Biochemist: This target, a four-helix bundle protein from the Microgenomates group, offers a surface where greasy side chains lie among charged and hydroxyl-bearing ones. How does a small binder cover such a patch without leaving polar groups short of partners?

The target sequence is: MKGKVRKPEDIRERTFKFALRVIKLCKELPKNEINRVLINQVLRSGTSIGANLEEALGAHTKAEFTNSTNIAKKEARETNYWLRIMAESNSLKMKRRMENLLDEAEEILKILTSSVKKLKNT

The starting minibinder, 66 residues long, is: MSEEKRERLRELREEFAETVTDLRAALAQADDDDGDDNALVRLHIRHSRRVVKSLADQIEALENAD

Here is the predicted structure of the unmutated complex.
């Protein structure tokens, strides 16, 4: 399990790296009609997580900052959904190759969910 | 000083005070915990520090302009 054992990873950097891994996965998928639709969905939502954290850095108020990070959380939840559909709709070999990415997607969602809740309580 | 300059200084000073208040609250919240549930609080702290510095610089520059 990745954690804070060595040092805390910046959530912006973590979600940026996650987006790159989503892009890599999409390049490796068999190109069929179903995967084309799933790729379109997951590329948009999966890259939007970090994009909304970047948007938060343009905020003038805590409320604006919090709203942008809440959108990033929503995009993480959507990405988890599309990735799970993608894993179940492809070969067992592809599903196994996706395991670490699915774990990271769930971890990012957990971090954003708890952290948005904590941010709202300040 | 012109009315436009006075109004701008008032806006900058209000924004500065609000941002400092938010920064102090965020620092207190993250004080004892570097866990993952503080990930966005830490990001907010970093952002707020940059905003405070920027506002201070803008205020100083405007005060010194003649």

Structural biologist: Every structure and outcome here comes from computation, with no experiment behind it. At the start, the binder's second helix lays A39, L40, V41, L43, H44 and H47 against the target. The preceding loop runs past target I111, S114, S115 and K118, and the first helix adds hydrogen bonds through E15 and Q29. Each step changes the binder and is compared with the working design, the best one so far.

Biochemist: What happens with D to L at position 37 and H to I at position 44?

Structural biologist: Predicted affinity falls sharply. Binder D37, in the loop, starts with a salt bridge to target K118, while H44 rests against target K62, F65 and L119. The variant cannot be placed reliably, and neither change can be blamed alone.

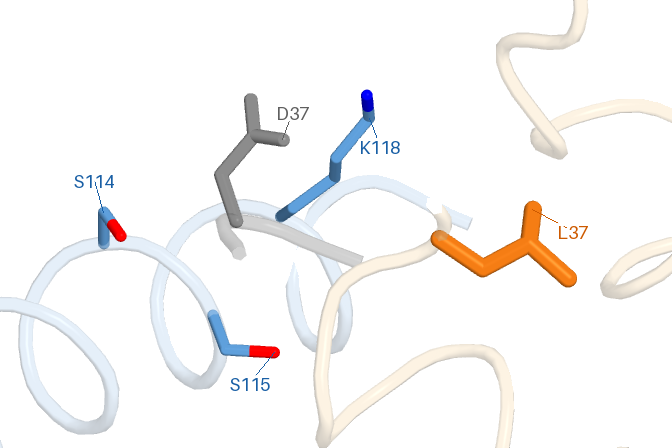
D to L at position 37, overlaid on the earlier pose, with the old side chain gray, the new one orange and target S114, S115 and K118 blue. Each close-up shows one of several predicted models, with close polar atoms joined by dashes; the description keeps to bonds found in a majority of the models.

Biochemist: And A to V at position 17, in the first helix?

Structural biologist: Computed binding stays about level. Neither side chain makes lasting contact with the target, so the added bulk probably has nothing to engage. A17 stays.

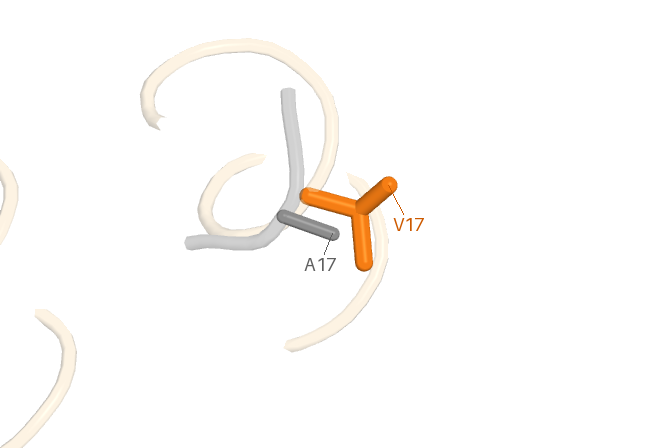
A to V at position 17, with no target residue near enough to draw.

Biochemist: What about L to I at position 40 with R to V at position 42?

Structural biologist: The pair is about equal by the score and is not kept. Binder I40 retains leucine's contacts with target T69, L112 and S115, but trades V116 for L119. R42 only grazes target P8, and valine finds no steady partner. The contacts seem to be rearranged without net benefit.

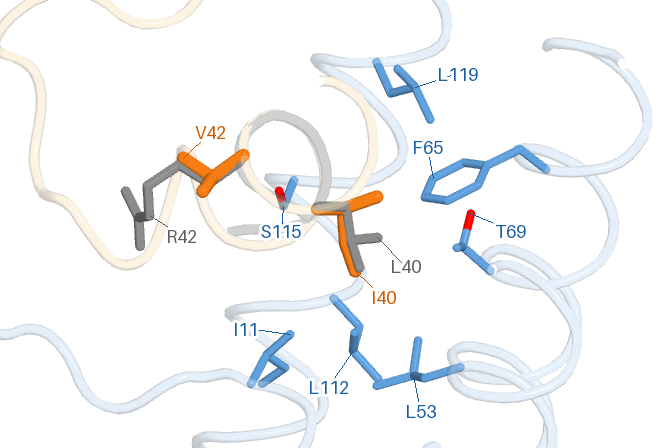
L to I at position 40 and R to V at position 42, with target T69, L112, S115 and L119.

Biochemist: In the loop, how do G to E at position 35 and N to R at position 38 fare?

Structural biologist: They bring a large predicted loss. Binder N38 originally hydrogen-bonds to target K118, while G35 has no steady partner. Arginine might repel that lysine, or the loop might need glycine's flexibility, but there is no trustworthy model of the new complex to decide.

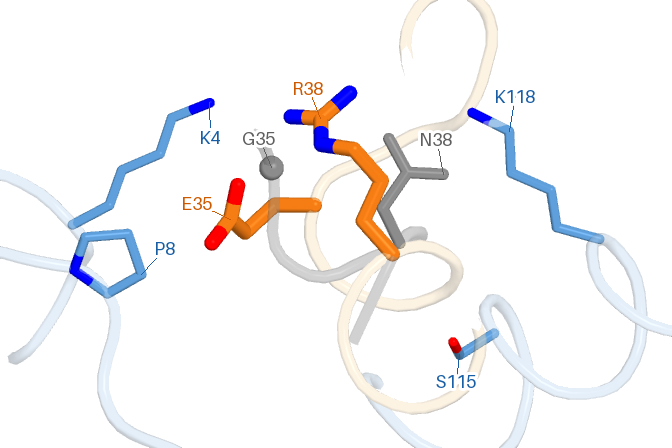
G to E at position 35 and N to R at position 38, overlaid on the earlier pose beside target K4, P8, S115 and K118.

Biochemist: What does L to Y at position 43 do?

Structural biologist: It is predicted to destabilize the complex severely. Binder L43 nestles against target R12, L57 and F65, and with tyrosine no convincing arrangement emerges. I infer that this spot suits a compact hydrocarbon better than a long ring tipped with a hydroxyl.

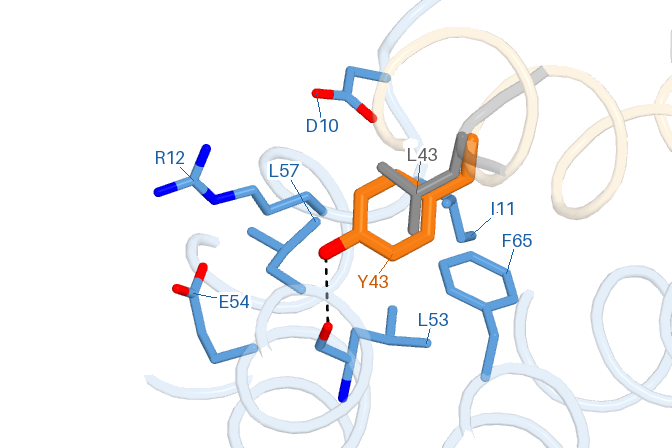
L to Y at position 43, among target R12, L53, L57 and F65.

Biochemist: And L to F at position 40 with R to E at position 42?

Structural biologist: Computed binding goes down a long way, and the binder's placement becomes uncertain. Phenylalanine may be too bulky for leucine's space among target T69, L112, S115 and V116, although the charge reversal at binder position 42 could also contribute.

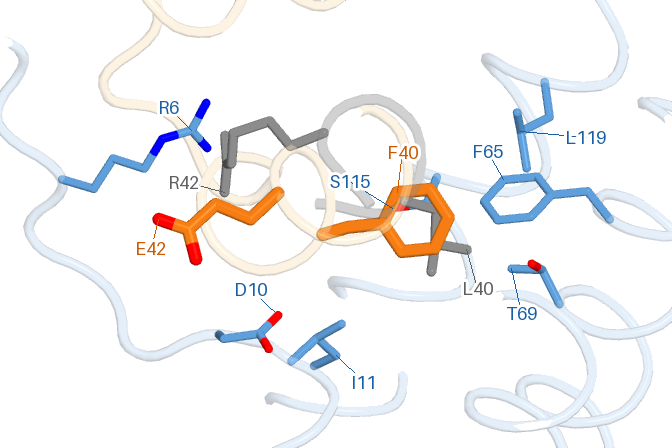
L to F at position 40 and R to E at position 42, with target D10, F65, T69 and S115.

Biochemist: How about D to A at position 32?

Structural biologist: Predicted affinity hardly moves. This loop position has no persistent contact with the target as either residue, so its charge appears dispensable. The working design is unchanged.

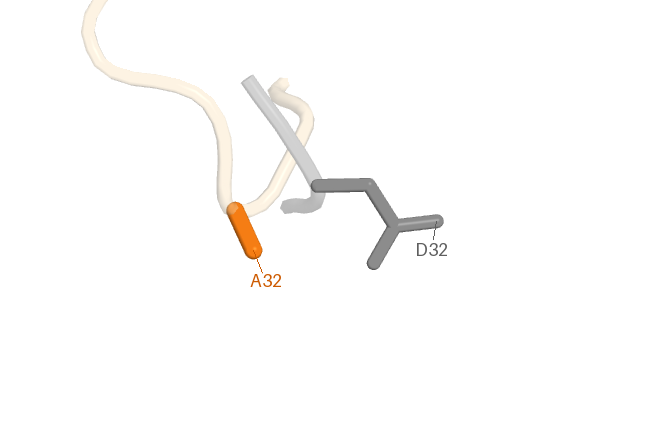
D to A at position 32, with no target residue within drawing range.

Biochemist: Nearby, what comes of D to Y at position 34?

Structural biologist: There is no clear predicted gain or loss, so D34 stays. Aspartate just brushes target P8, whereas tyrosine lies against both K7 and P8. The contacts do not explain why that extra packing earns nothing.

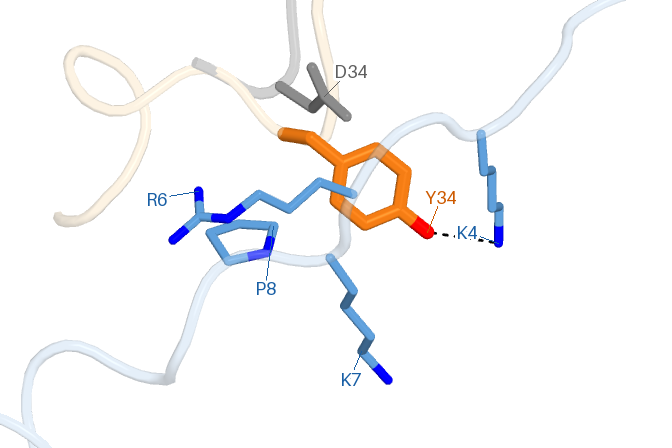
D to Y at position 34, beside target K4, R6, K7 and P8.

Biochemist: Back on the second helix, what about H to R at position 44?

Structural biologist: That is inferior by the score. Histidine sits against target K62, F65 and L119, while the arginine variant has no dependable placement. A positive charge plausibly fits poorly beside a lysine and two hydrophobic residues.

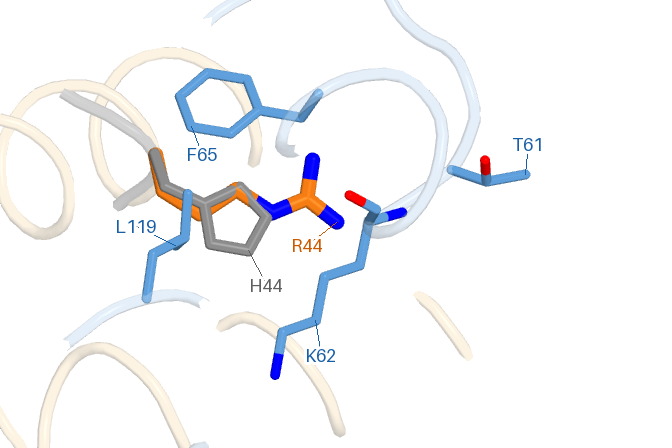
H to R at position 44, with target T61, K62, F65 and L119.

Biochemist: Suppose L to F at position 40 comes with L to Q at position 43?

Structural biologist: Predicted affinity falls steeply. Both leucines normally cover hydrophobic surface, including target L112 and V116 for L40, and L57 and F65 for L43. Crowding at one position or polarity at the other could be responsible, but the new contacts cannot be assigned.

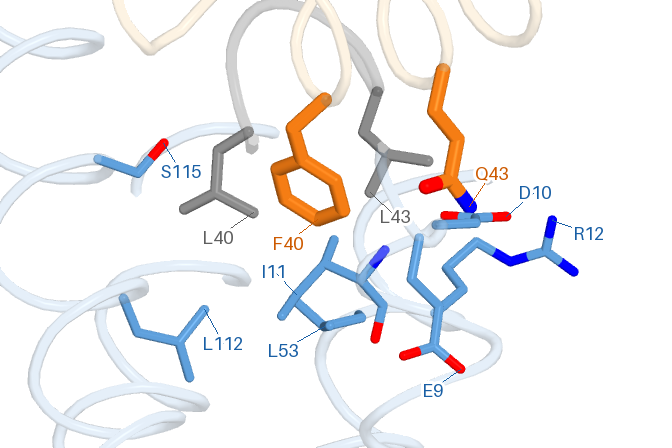
L to F at position 40 and L to Q at position 43, overlaid on the earlier pose near target R12, L53, L112 and S115.

Biochemist: And H to F at position 44?

Structural biologist: Predicted affinity rises greatly, and this becomes the working design. Phenylalanine touches the same target residues as histidine: K62, F65 and L119. The likely advantage is chemical, since a ring without polar nitrogens is easier to bury against an aromatic ring, a leucine and the hydrocarbon stem of a lysine.

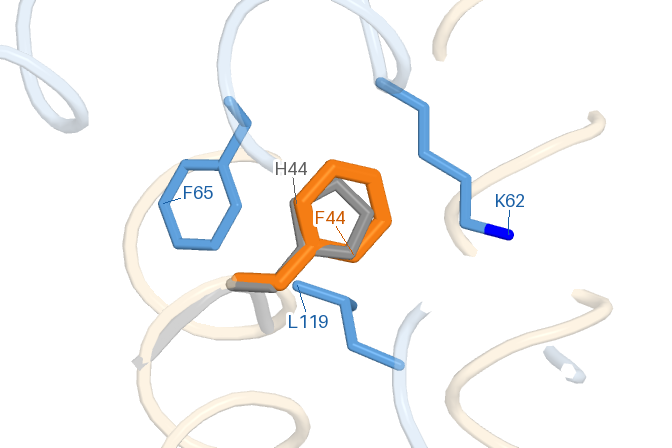
H to F at position 44, against target K62, F65 and L119.

Biochemist: With F44 in place, what of D to W at position 36 and L to Q at position 40?

Structural biologist: The predicted loss is large, and no reliable bound structure results. Binder D36 had leaned on target I111. Tryptophan may not fit there, or glutamine may bury an unsatisfied amide where L40 met target L112 and V116. This step cannot separate the two.

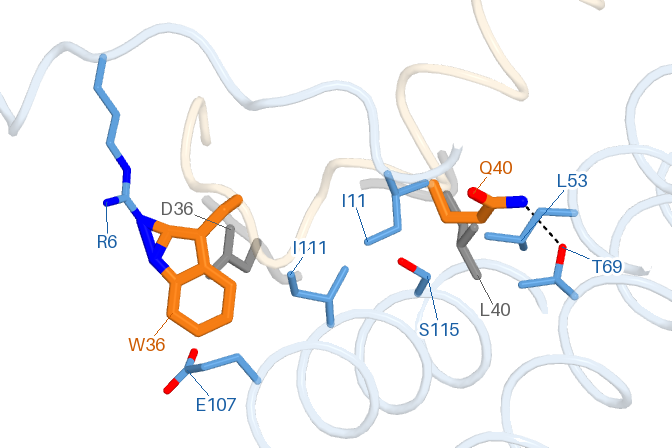
D to W at position 36 and L to Q at position 40, with target T69, E107, I111 and S115.

Biochemist: What follows from L to R at position 43 and R to K at position 46?

Structural biologist: Together they are predicted to destabilize the complex greatly, leaving its geometry unresolved. Binder R46 had a salt bridge to target D10, which may be lost. I also suspect the new charge at position 43, where leucine lay against target R12, L57 and F65.

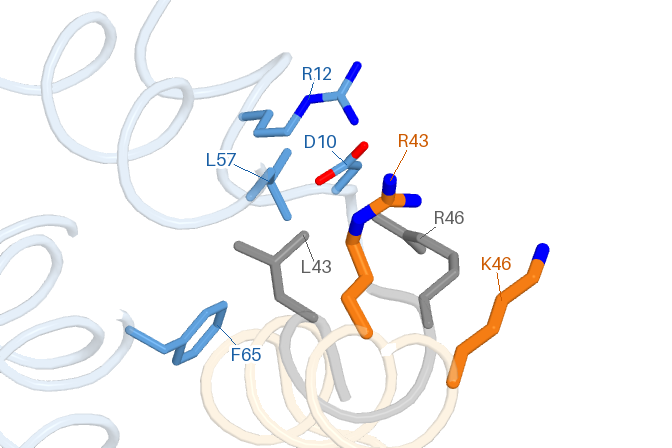
L to R at position 43 and R to K at position 46, with target D10, R12, L57 and F65.

Biochemist: And D to L at position 37 with R to K at position 46?

Structural biologist: Computed binding goes down. Binder L37 keeps the backbone hydrogen bond to target S115 and adds packing against S114 and K118. K46 loses the salt bridge to target D10 while staying near the positive R12. Either change could carry the cost.

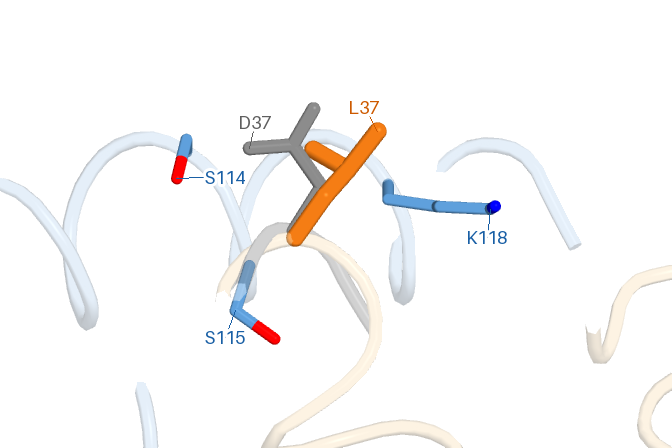
D to L at position 37, beside target S114, S115 and K118.

Biochemist: In the first helix, how does Q to I at position 29 do?

Structural biologist: It roughly ties by the score, so Q29 stays. Isoleucine still touches target K118 and T122 but gives up glutamine's hydrogen bonds to them. Those bonds may be worth little more than bonds to water.

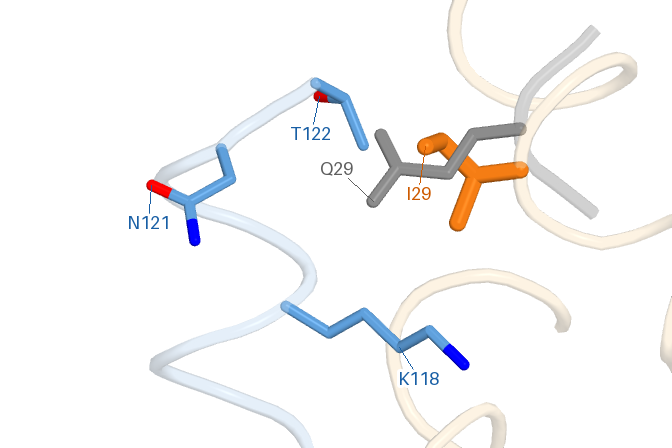
Q to I at position 29, with target K118, N121 and T122.

Biochemist: What about D to E at position 31 with L to I at position 40?

Structural biologist: That gives a predicted gain, and both changes enter the working design. Position 31, in the first helix, has no steady target contact before or after. Binder I40 keeps target T69, L112, S115 and V116 and also reaches L119, though Q29 and N38 lose some packing. A better fit at 40 is plausible but not isolated, and isoleucine brought no gain in its earlier pairing, before F44.

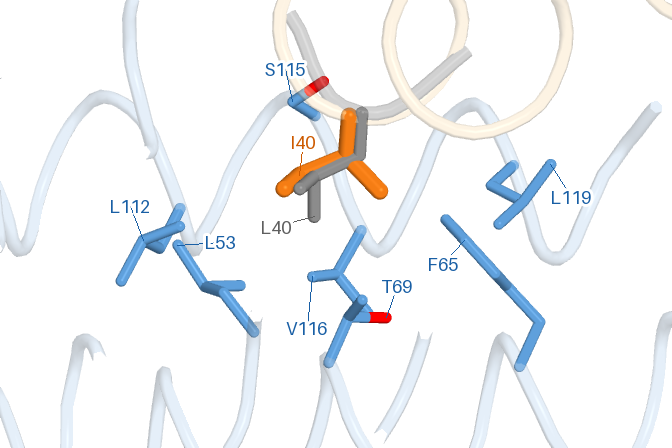
L to I at position 40, among target T69, L112, S115, V116 and L119.

Biochemist: And R to E at position 46?

Structural biologist: Predicted affinity is essentially unchanged, and R46 stays. In this working design the arginine already lacks its salt bridge and sits near target R12. Glutamate removes that apparent repulsion but finds no lasting partner.

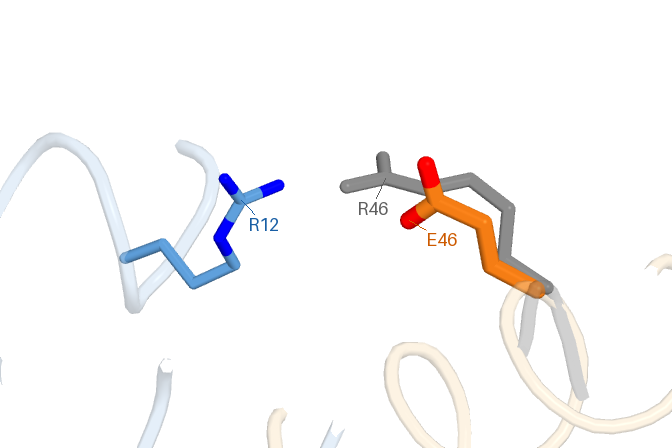
R to E at position 46, near target R12.

Biochemist: What does H to W at position 47 give?

Structural biologist: Computed binding holds about steady, so H47 remains. Histidine touches target L57 and F65 and hydrogen-bonds to the backbone of L57 and A59. Tryptophan spreads onto target A59, T61 and K62 too, but loses the bond to L57. These effects may cancel, even with contacts gained elsewhere.

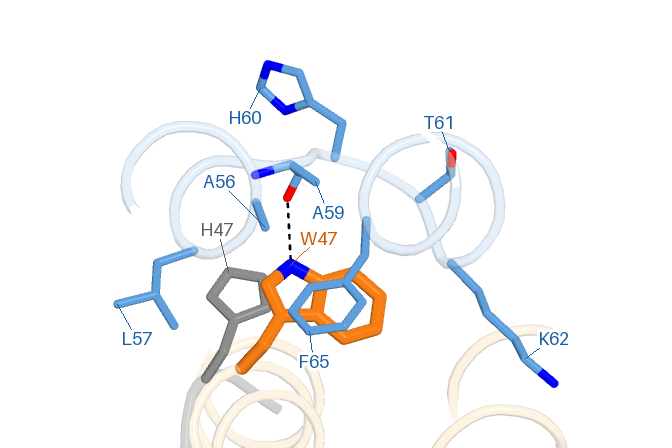
H to W at position 47, with target L57, A59, T61, K62 and F65.

Biochemist: How do A to L at position 26 and D to L at position 37 fare?

Structural biologist: They are far inferior by the score, with no credible docking. Binder A26 only skims target T122, while D37 hydrogen-bonds to target S114. Leucine could crowd the first site and cannot make that side-chain bond at the second.

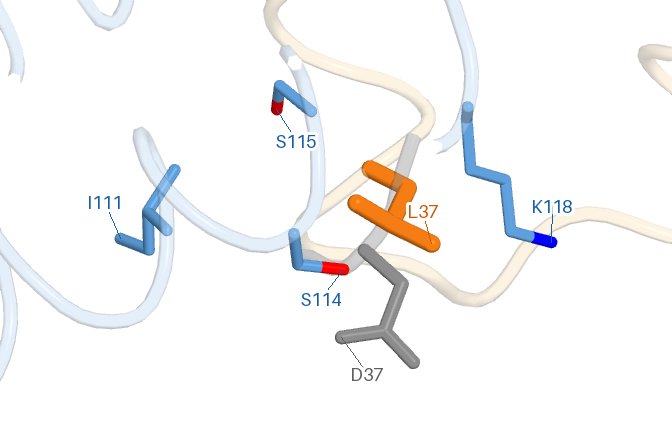
D to L at position 37, with target I111, S114, S115 and K118.

Biochemist: Which design comes out best overall?

Structural biologist: The one carrying D to E at position 31, L to I at position 40 and H to F at position 44. Its predicted affinity is far above the starting design's, and its interface is modelled with confidence.

Its sequence is: MSEEKRERLRELREEFAETVTDLRAALAQAEDDDGDDNAIVRLFIRHSRRVVKSLADQIEALENAD

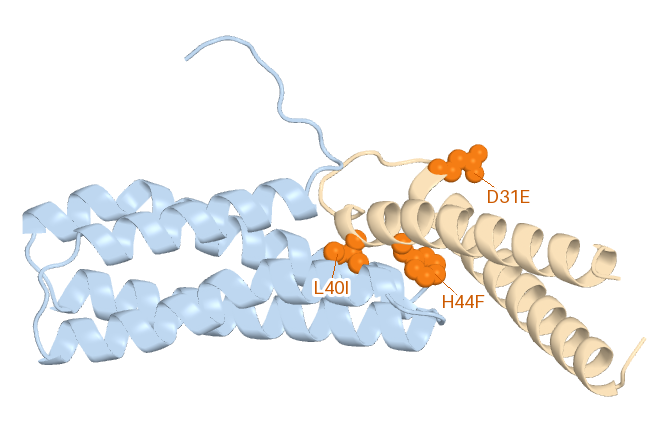
The whole final complex, with the target pale blue, the binder pale orange and side chains that differ from the start as orange spheres.

Biochemist: So what does this target want from a binder?

Structural biologist: The predictions favor a closely fitted hydrophobic face on the binder's second helix. The clearest preference is phenylalanine at 44, against target K62, F65 and L119. They also favor leucine at 43, against target L57 and F65, and isoleucine or leucine at 40, against target L112 and V116. Position 47 accepts histidine or tryptophan.

Beside that face, binder residues 37, 39 and 40 make backbone hydrogen bonds to target S115. Aspartate at 37 looks worth keeping, since every variant with leucine there fares worse, though always alongside another change.

The predictions argue against tyrosine at 43 and arginine at 44. Less directly, from paired changes, they disfavor phenylalanine or glutamine at 40, glutamine or arginine at 43, and glutamate at 35 combined with arginine at 38. The single changes at 17, 29, 32, 34 and 46 matter little, so the modelled advantage lies mainly in matching size and polarity at the centre of the patch.